The target is a ParB/Sulfiredoxin domain-containing protein from Actinomycetota, and the binder is a nanobody of 112 residues. Nothing here was measured in a lab: the structures are predictions, and each effect was called from how a structure prediction model scored the interface.

Target sequence: MVAMVDFMSLEEQVDKDFTVARRRAWLRGLVRRVWGKAGGGKLLAFQEMRRSLGASGGIARGRSTVELERIVGSDGKSDWFDERFMPLRGLSRERWKRIDRALRLGAELPPVSLYKLGDAYFVRDGHHRVSVARFHGAEWIDAEVTEFWSPRAPEAPAPAREHPTGAATALAL

Starting nanobody: EVQLVESGGGLVQAGGSLRLSCVASGIGANLNHMAWYRQPPGNERDWVATILLRTPFYADSVKGRFTVSRDNAKNTLYLQMNSLEPEDTATYYCWDMRKDIWGQGTLVTVSS

Here is the predicted structure of the unmutated complex.
Amino acid sequence: MVAMVDFMSLEEQVDKDFTVARRRAWLRGLVRRVWGKAGGGKLLAFQEMRRSLGASGGIARGRSTVELERIVGSDGKSDWFDERFMPLRGLSRERWKRIDRALRLGAELPPVSLYKLGDAYFVRDGHHRVSVARFHGAEWIDAEVTEFWSPRAPEAPAPAREHPTGAATALAL
Amino acid sequence: EVQLVESGGGLVQAGGSLRLSCVASGIGANLNHMAWYRQPPGNERDWVATILLRTPFYADSVKGRFTVSRDNAKNTLYLQMNSLEPEDTATYYCWDMRKDIWGQGTLVTVSS
């Protein structure tokens, strides 16, 4: 009992996490405004990329573990996060904190949904889970992957196969 | 600030080859999400190629003739252009898709 007076409650920890995440996004935005043209640092928009690259189809690849650094964009929510998936204005603070609380309690989170184009991934669903995972320094995340193909790439994707067995969200403690 | 500078343009005979360079500089510069565009005289900018992480994509008109590559140690994106045709005459631009930053362009003229 002697050293317990310095511990923050779970809610205080989750509140601080969100504040730190927002501060990271703000600082990154400030650096870009001071040192460069505004606008950089947004996530790539999947529908723009799919259209410009002539991608079509959508082959279910099943569950797999995906490197967070290969997630470069989003379908529909590109302006809610900076390029590192830290929250910007307009994002639901309460939903982000709910995911963070669940993670800190050791809950198993469902896999996110990703679109794959070439080597890159775009978040279809699970944006807050990606953001929280990145905040905690995770390298990997569990995902359901749908792969798109472009005839403008060097090779076509492999035919659909059975889903890989069990992938886990890799979060460091 | 991130800046992009293209170089390597010039006059070349049809059937020849040319390599363009795009050097990125400044805090936060990287080459993970880059594209090449070209603007023929009197026309709009046309997409040429994109490199998204490690995967390249090419417009139909250049596929098989042009190759995108990069040297991360030099912060340089390359466009190798082979079997050049007069229709390839244009000012070529590199573009950082995430930062929405364009270079000033480099002129390529392909003569008959």

Residues are numbered sequentially along each chain, not by an antibody scheme. In its predicted pose, the starting design laid its CDR2 across the target. Binder L52 and L53 sat among target residues M49, R70, V72, D119, A120 and F122, while T55 met G118 and D119. Next to them, binder F57 lay over L53, L117, S150, R152 and A153, and P56 rested on P154. The backbone of Y58 paired with that of R152, and D60 formed a salt bridge with the same arginine. CDR3 ran along the target's glycine-rich loop, where the backbones of R98 and K99 paired with G41 and G40. CDR1 contributed I27 against W35 and H33 against L44 and V72.

### Candidate 1: F57N/R98A

Two replacements came together. In CDR2, F57 covered target residues L53, L117, S150, R152 and A153; in CDR3, R98 lay against L44 and paired with G41 through its backbone. The candidate underperformed the parent in silico by a wide margin, so the starting design stayed the parent. The model gave no trustworthy placement, leaving no new contacts to read. Asparagine is small and polar where a large aromatic ring had met a partly greasy surface, which may have contributed, but the pair cannot be separated.

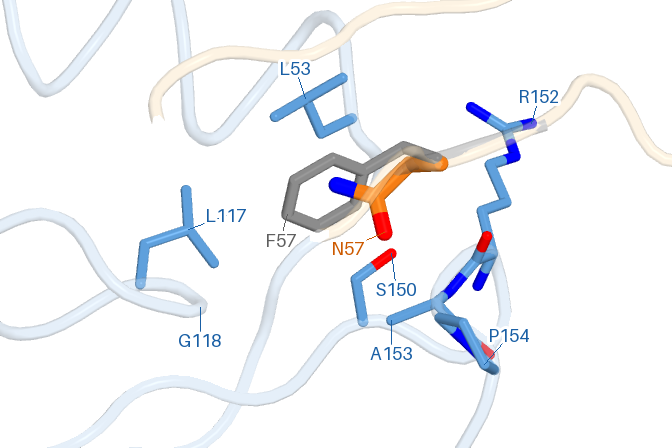
F57N laid onto the earlier design's pose, near target residues L53, L117, S150 and R152; the old side chain is gray, the new one orange and the target blue. The close-ups each come from a single predicted structure, whose polar contacts are dashed; the discussion ignores those that don't recur across predictions.

### Candidate 2: P56W/F57V

These neighbors sit in CDR2. P56 touched target P154, and F57 spread over L53, L117, S150, R152 and A153. In silico, this version fell far short of the parent, which was kept. Again the predicted placement was too uncertain to give contacts. Valine is greasy like phenylalanine but much smaller, so lost coverage is a plausible factor; the share owed to P56W is unknown.

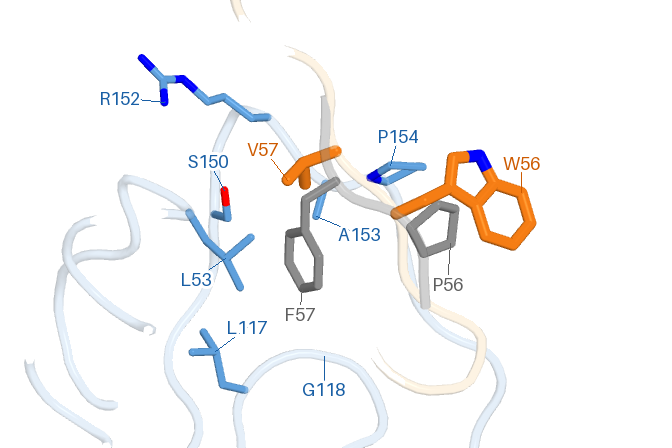
P56W/F57V beside target residues L53, L117, R152 and P154.

### Candidate 3: R54Y/P56W

R54, also in CDR2, had only a glancing contact with target D119, while P56 rested on P154. The parent was not replaced: the candidate underperformed it greatly in silico. Yet the predicted contacts looked fuller, with Y54 against R70 and D119 and W56 still on P154. The contacts therefore don't explain the drop, and neither replacement can be singled out.

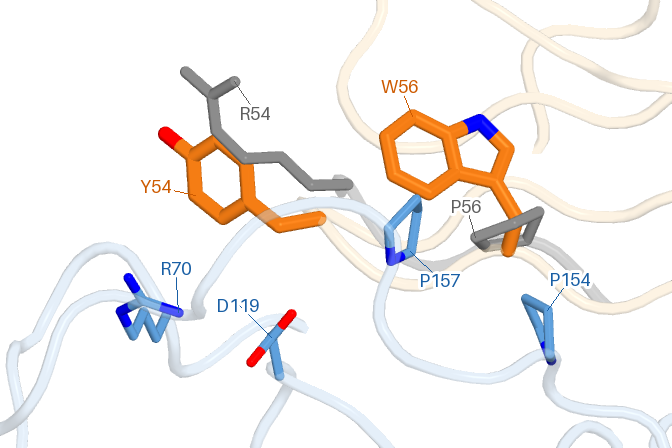
R54Y/P56W beside target residues R70, D119 and P154.

### Candidate 4: T55S/K99E

T55, in CDR2, lay against target G118 and hydrogen-bonded to D119, both to its side chain and to its backbone. K99, in CDR3, met G40 and paired with it through the backbone. This candidate outperformed the parent in silico and became the new parent. S55 kept the contact with G118 and the hydrogen bond to the backbone of D119. E99 formed a salt bridge with target R32, although it also came near E83, which carries the same charge. Swapping a positive for a negative charge beside an arginine is a likely source of the gain, but T55S was not tested apart from it.

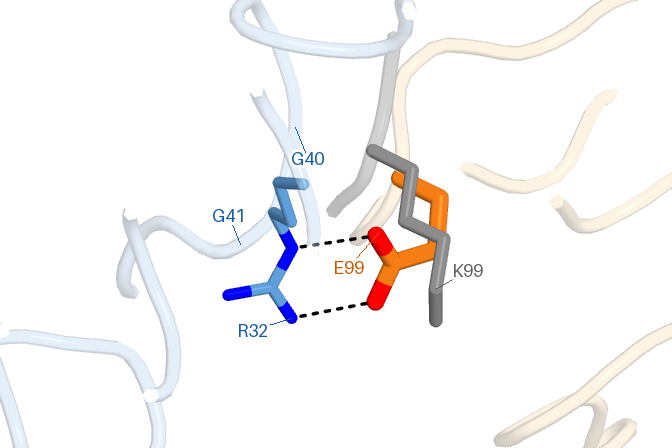
K99E beside target residues R32, G40 and G41.

### Candidate 5: S55I/P56G

In the new parent, S55 touched target G118 and D119 and hydrogen-bonded to the backbone of D119, and P56 still lay on P154. Both were replaced, and the result underperformed by a large margin in silico; the parent stood. No reliable pose came out, so the new contacts are unknown. Isoleucine cannot make the side-chain hydrogen bond that serine made, which may be part of the loss, with P56G as the other suspect.

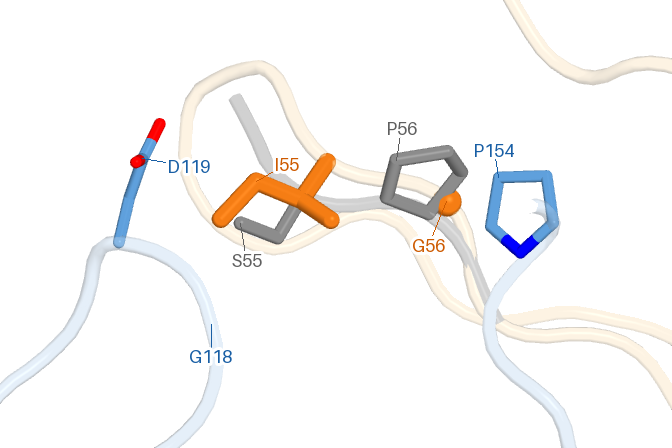
S55I/P56G laid onto the earlier design's pose, beside target residues G118, D119 and P154.

### Candidate 6: R54M

This single replacement removed a CDR2 arginine that, in the current parent, formed a salt bridge with target D119. In silico it performed on a par with the parent, which was retained. M54 only grazed D119, and in CDR3 the hydrogen bonds from R98 to the backbones of K42 and V72 disappeared. The charge at position 54 was probably not essential, since losing it made little predicted difference.

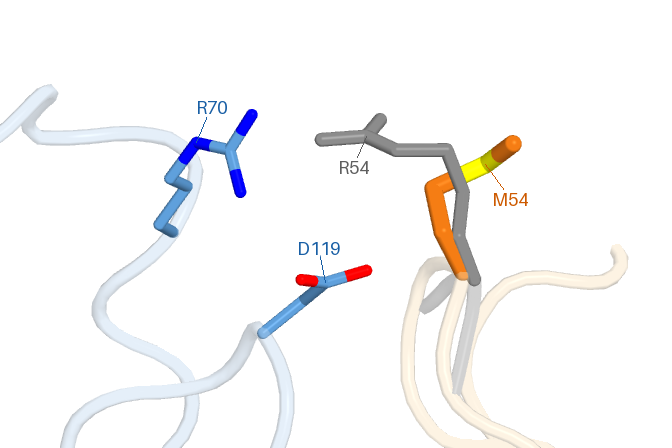
R54M beside target residues R70 and D119.

### Candidate 7: I27W

I27 is in CDR1 and had no steady contact with the target in the current parent. With tryptophan there, the design outperformed the parent in silico and took its place. W27 reached target V31, R32 and W35. As this was the only change, the predicted gain belongs to it, and the larger aromatic surface is the likely reason.

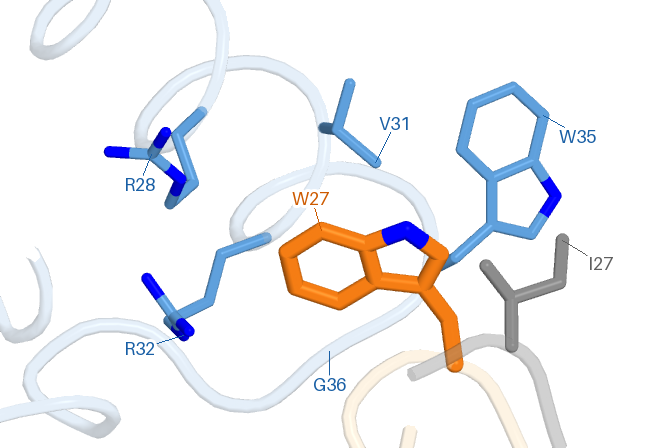
I27W beside target residues R28, V31, R32 and W35.

### Candidate 8: N32D/H33F

Both positions lie in CDR1. N32 had no steady contact, whereas H33 sat against target L44 and V72. The pair matched the parent in silico without improving on it, so neither replacement was carried forward. D32 still touched nothing steadily, and F33 covered the same two residues as the histidine. Elsewhere, W27 gained G36, L52 left F122, and E99 lost a hydrogen bond to the backbone of G41. The unchanged contacts at position 33 fit a neutral result.

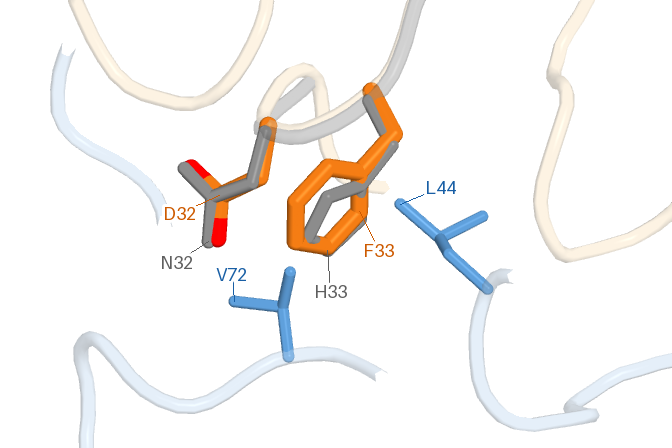
N32D/H33F beside target residues L44 and V72.

### Candidate 9: F57R

Here F57 was replaced alone. In the current parent it covered target L53, S150, R152 and A153. The candidate underperformed heavily in silico, and the parent remained. The binder shifted in the predicted pose; R57 touched P151, R152, A153 and P154 and hydrogen-bonded to the backbone of P151, but its contact with L53 was gone. Putting a positive charge next to target R152, in place of a greasy ring, is a reasonable explanation.

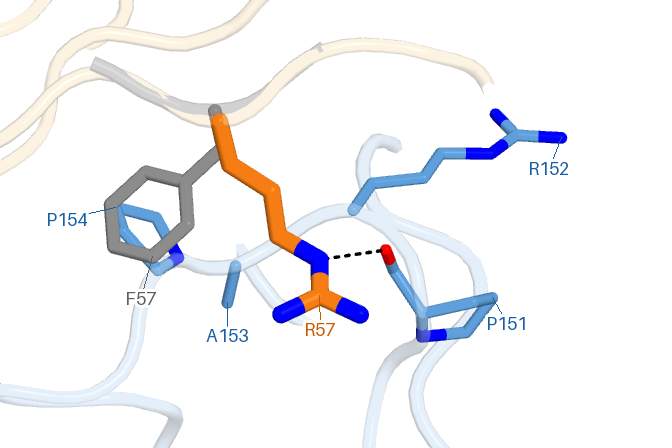
F57R, with the old binder laid onto the new pose, beside target residues P151, R152, A153 and P154.

### Candidate 10: F57I

The same phenylalanine, with the same contacts, was this time replaced by isoleucine. Far weaker in silico than the parent, the candidate was dropped. The pose shifted again, and I57 touched only target G118, while W27 lost V31 and L53 lost V72. Isoleucine is greasy but lacks the aromatic ring, so greasiness alone was apparently not enough here.

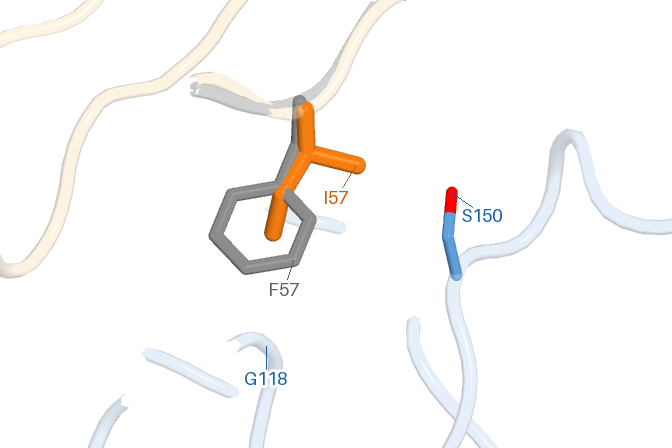
F57I, with the old binder laid onto the new pose, beside target residues G118 and S150.

### Candidate 11: S55Q/Y58R

S55 lay against target G118 and D119 and hydrogen-bonded to D119 through both its backbone and its side chain. Y58, at the end of CDR2, paired with R152 by backbone and rested on P154. The double replacement underperformed the parent in silico, which was kept. Q55 still touched G118 and D119 but made neither hydrogen bond; R58 kept the backbone pairing but not P154. The longer glutamine may have fitted less well than serine, though Y58R could equally be to blame.

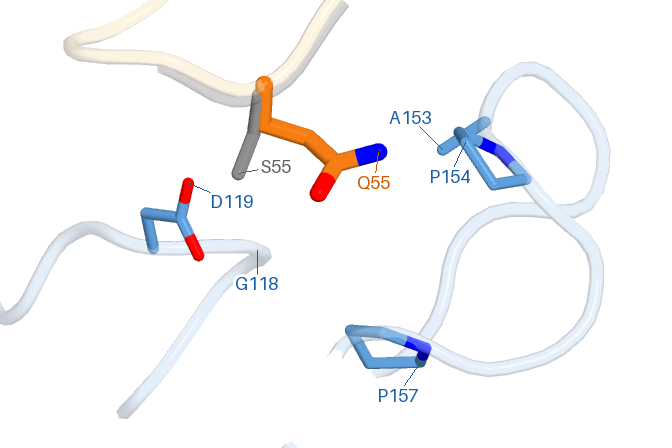
S55Q beside target residues G118, D119 and P154.

### Candidate 12: A29N/H33N

Two CDR1 residues changed. A29 had no steady contact, and H33 touched target L44 and V72. The candidate outperformed the parent in silico and became the new parent. N29 hydrogen-bonded to K37, while N33 kept L44 but gave up V72. W27 also gained a hydrogen bond to K37 through its backbone, and E99 came to lie against K37. A polar side chain reaching a lysine makes A29N the more likely contributor, but the pair was not split.

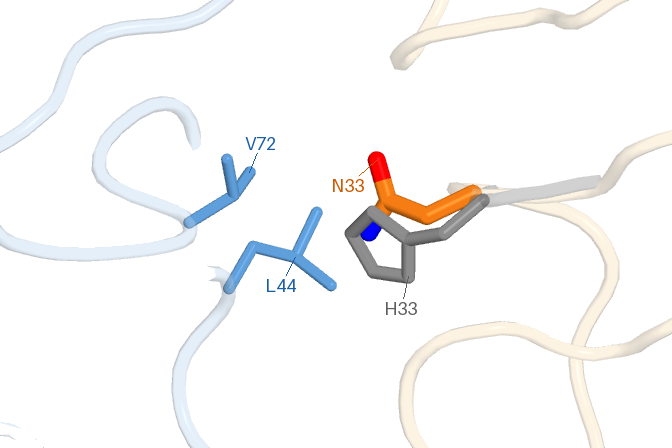
H33N beside target residues L44 and V72.

### Candidate 13: P56L

P56, resting on target P154, was replaced on its own. The candidate underperformed the parent in silico, so the proline stayed. L56 still touched P154, but the hydrogen bonds from W27 and N29 to K37 vanished, and S55 moved off D119. Since the local contact survived, the stiffness proline gives the loop may matter more than the surface it covers.

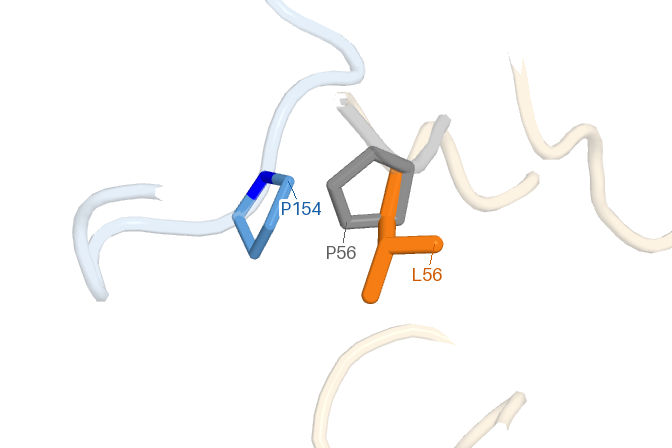
P56L beside target residue P154.

### Candidate 14: G26D/R54P

G26, at the start of CDR1, brushed target W35, and R54 brushed D119. Together the replacements greatly underperformed the parent in silico, and it was retained. D26 lay against W35 and P54 against D119, while W27 lost R32 and E99 lost its salt bridge with K37. Those losses fit a weaker predicted interface, but do not show which replacement caused them.

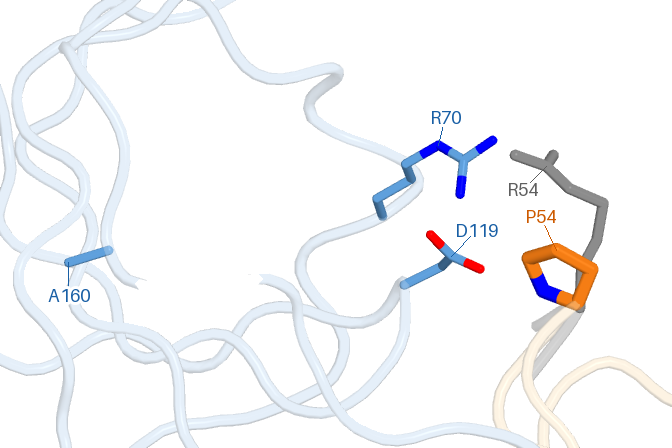
R54P beside target residues R70 and D119.

### Candidate 15: G26R

Only G26, with its slight contact to target W35, was replaced. In silico the candidate underperformed the parent, which again stood. R26 held no steady contact, and W27 lost R28, V31 and R32. A bulky side chain next to W27 may have disturbed it.

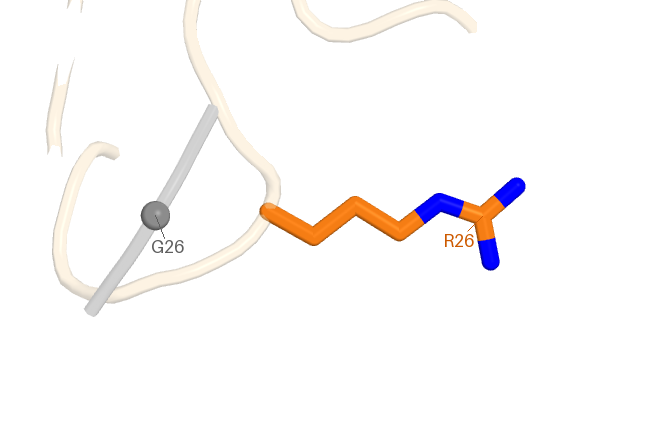
G26R, with the old binder laid onto the new pose; no target residue is close enough to be drawn.

### The best design

The overall best was the A29N/H33N candidate, which also carried T55S, K99E and I27W. It far outperformed the starting design in silico, with a confidently predicted interface.

Final nanobody: EVQLVESGGGLVQAGGSLRLSCVASGWGNNLNNMAWYRQPPGNERDWVATILLRSPFYADSVKGRFTVSRDNAKNTLYLQMNSLEPEDTATYYCWDMREDIWGQGTLVTVSS

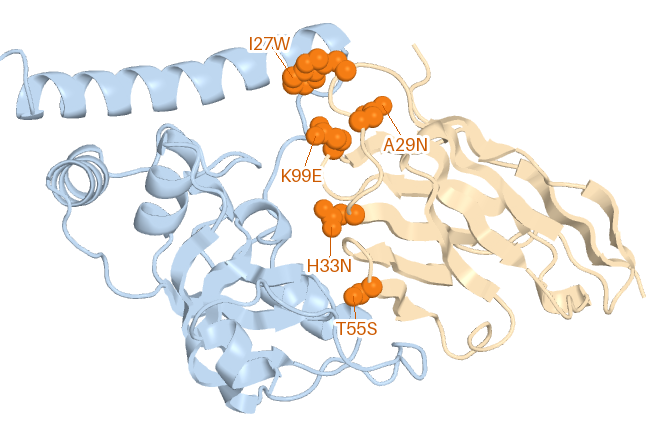
The whole final complex, with the target pale blue, the binder pale orange and the side chains that differ from the start as orange spheres.

### What this target wants from a binder

The predictions favor a large aromatic side chain at position 57, over target L53, L117 and R152. Arginine and isoleucine each failed there alone, and asparagine and valine failed in pairs. Position 27 favors tryptophan, against the helix residues R28, V31, R32 and W35, with the neighboring G26 left as glycine.

The basic patch around R32 and K37 appears to suit a negative side chain at position 99 and a polar one at 29, though both arrived in pairs. Position 55 seems to want a small side chain that can hydrogen-bond to D119; the evidence against isoleucine and glutamine is also from pairs. Proline is favored at 56, where leucine alone did worse and tryptophan and glycine did worse in company.

Position 54 tolerated losing its charge, but tyrosine and proline there appeared only in poor pairs. Position 33 looked forgiving. Above all, the predictions advise against trading the ring at 57 for something smaller or charged, and against judging a replacement by its own contacts alone.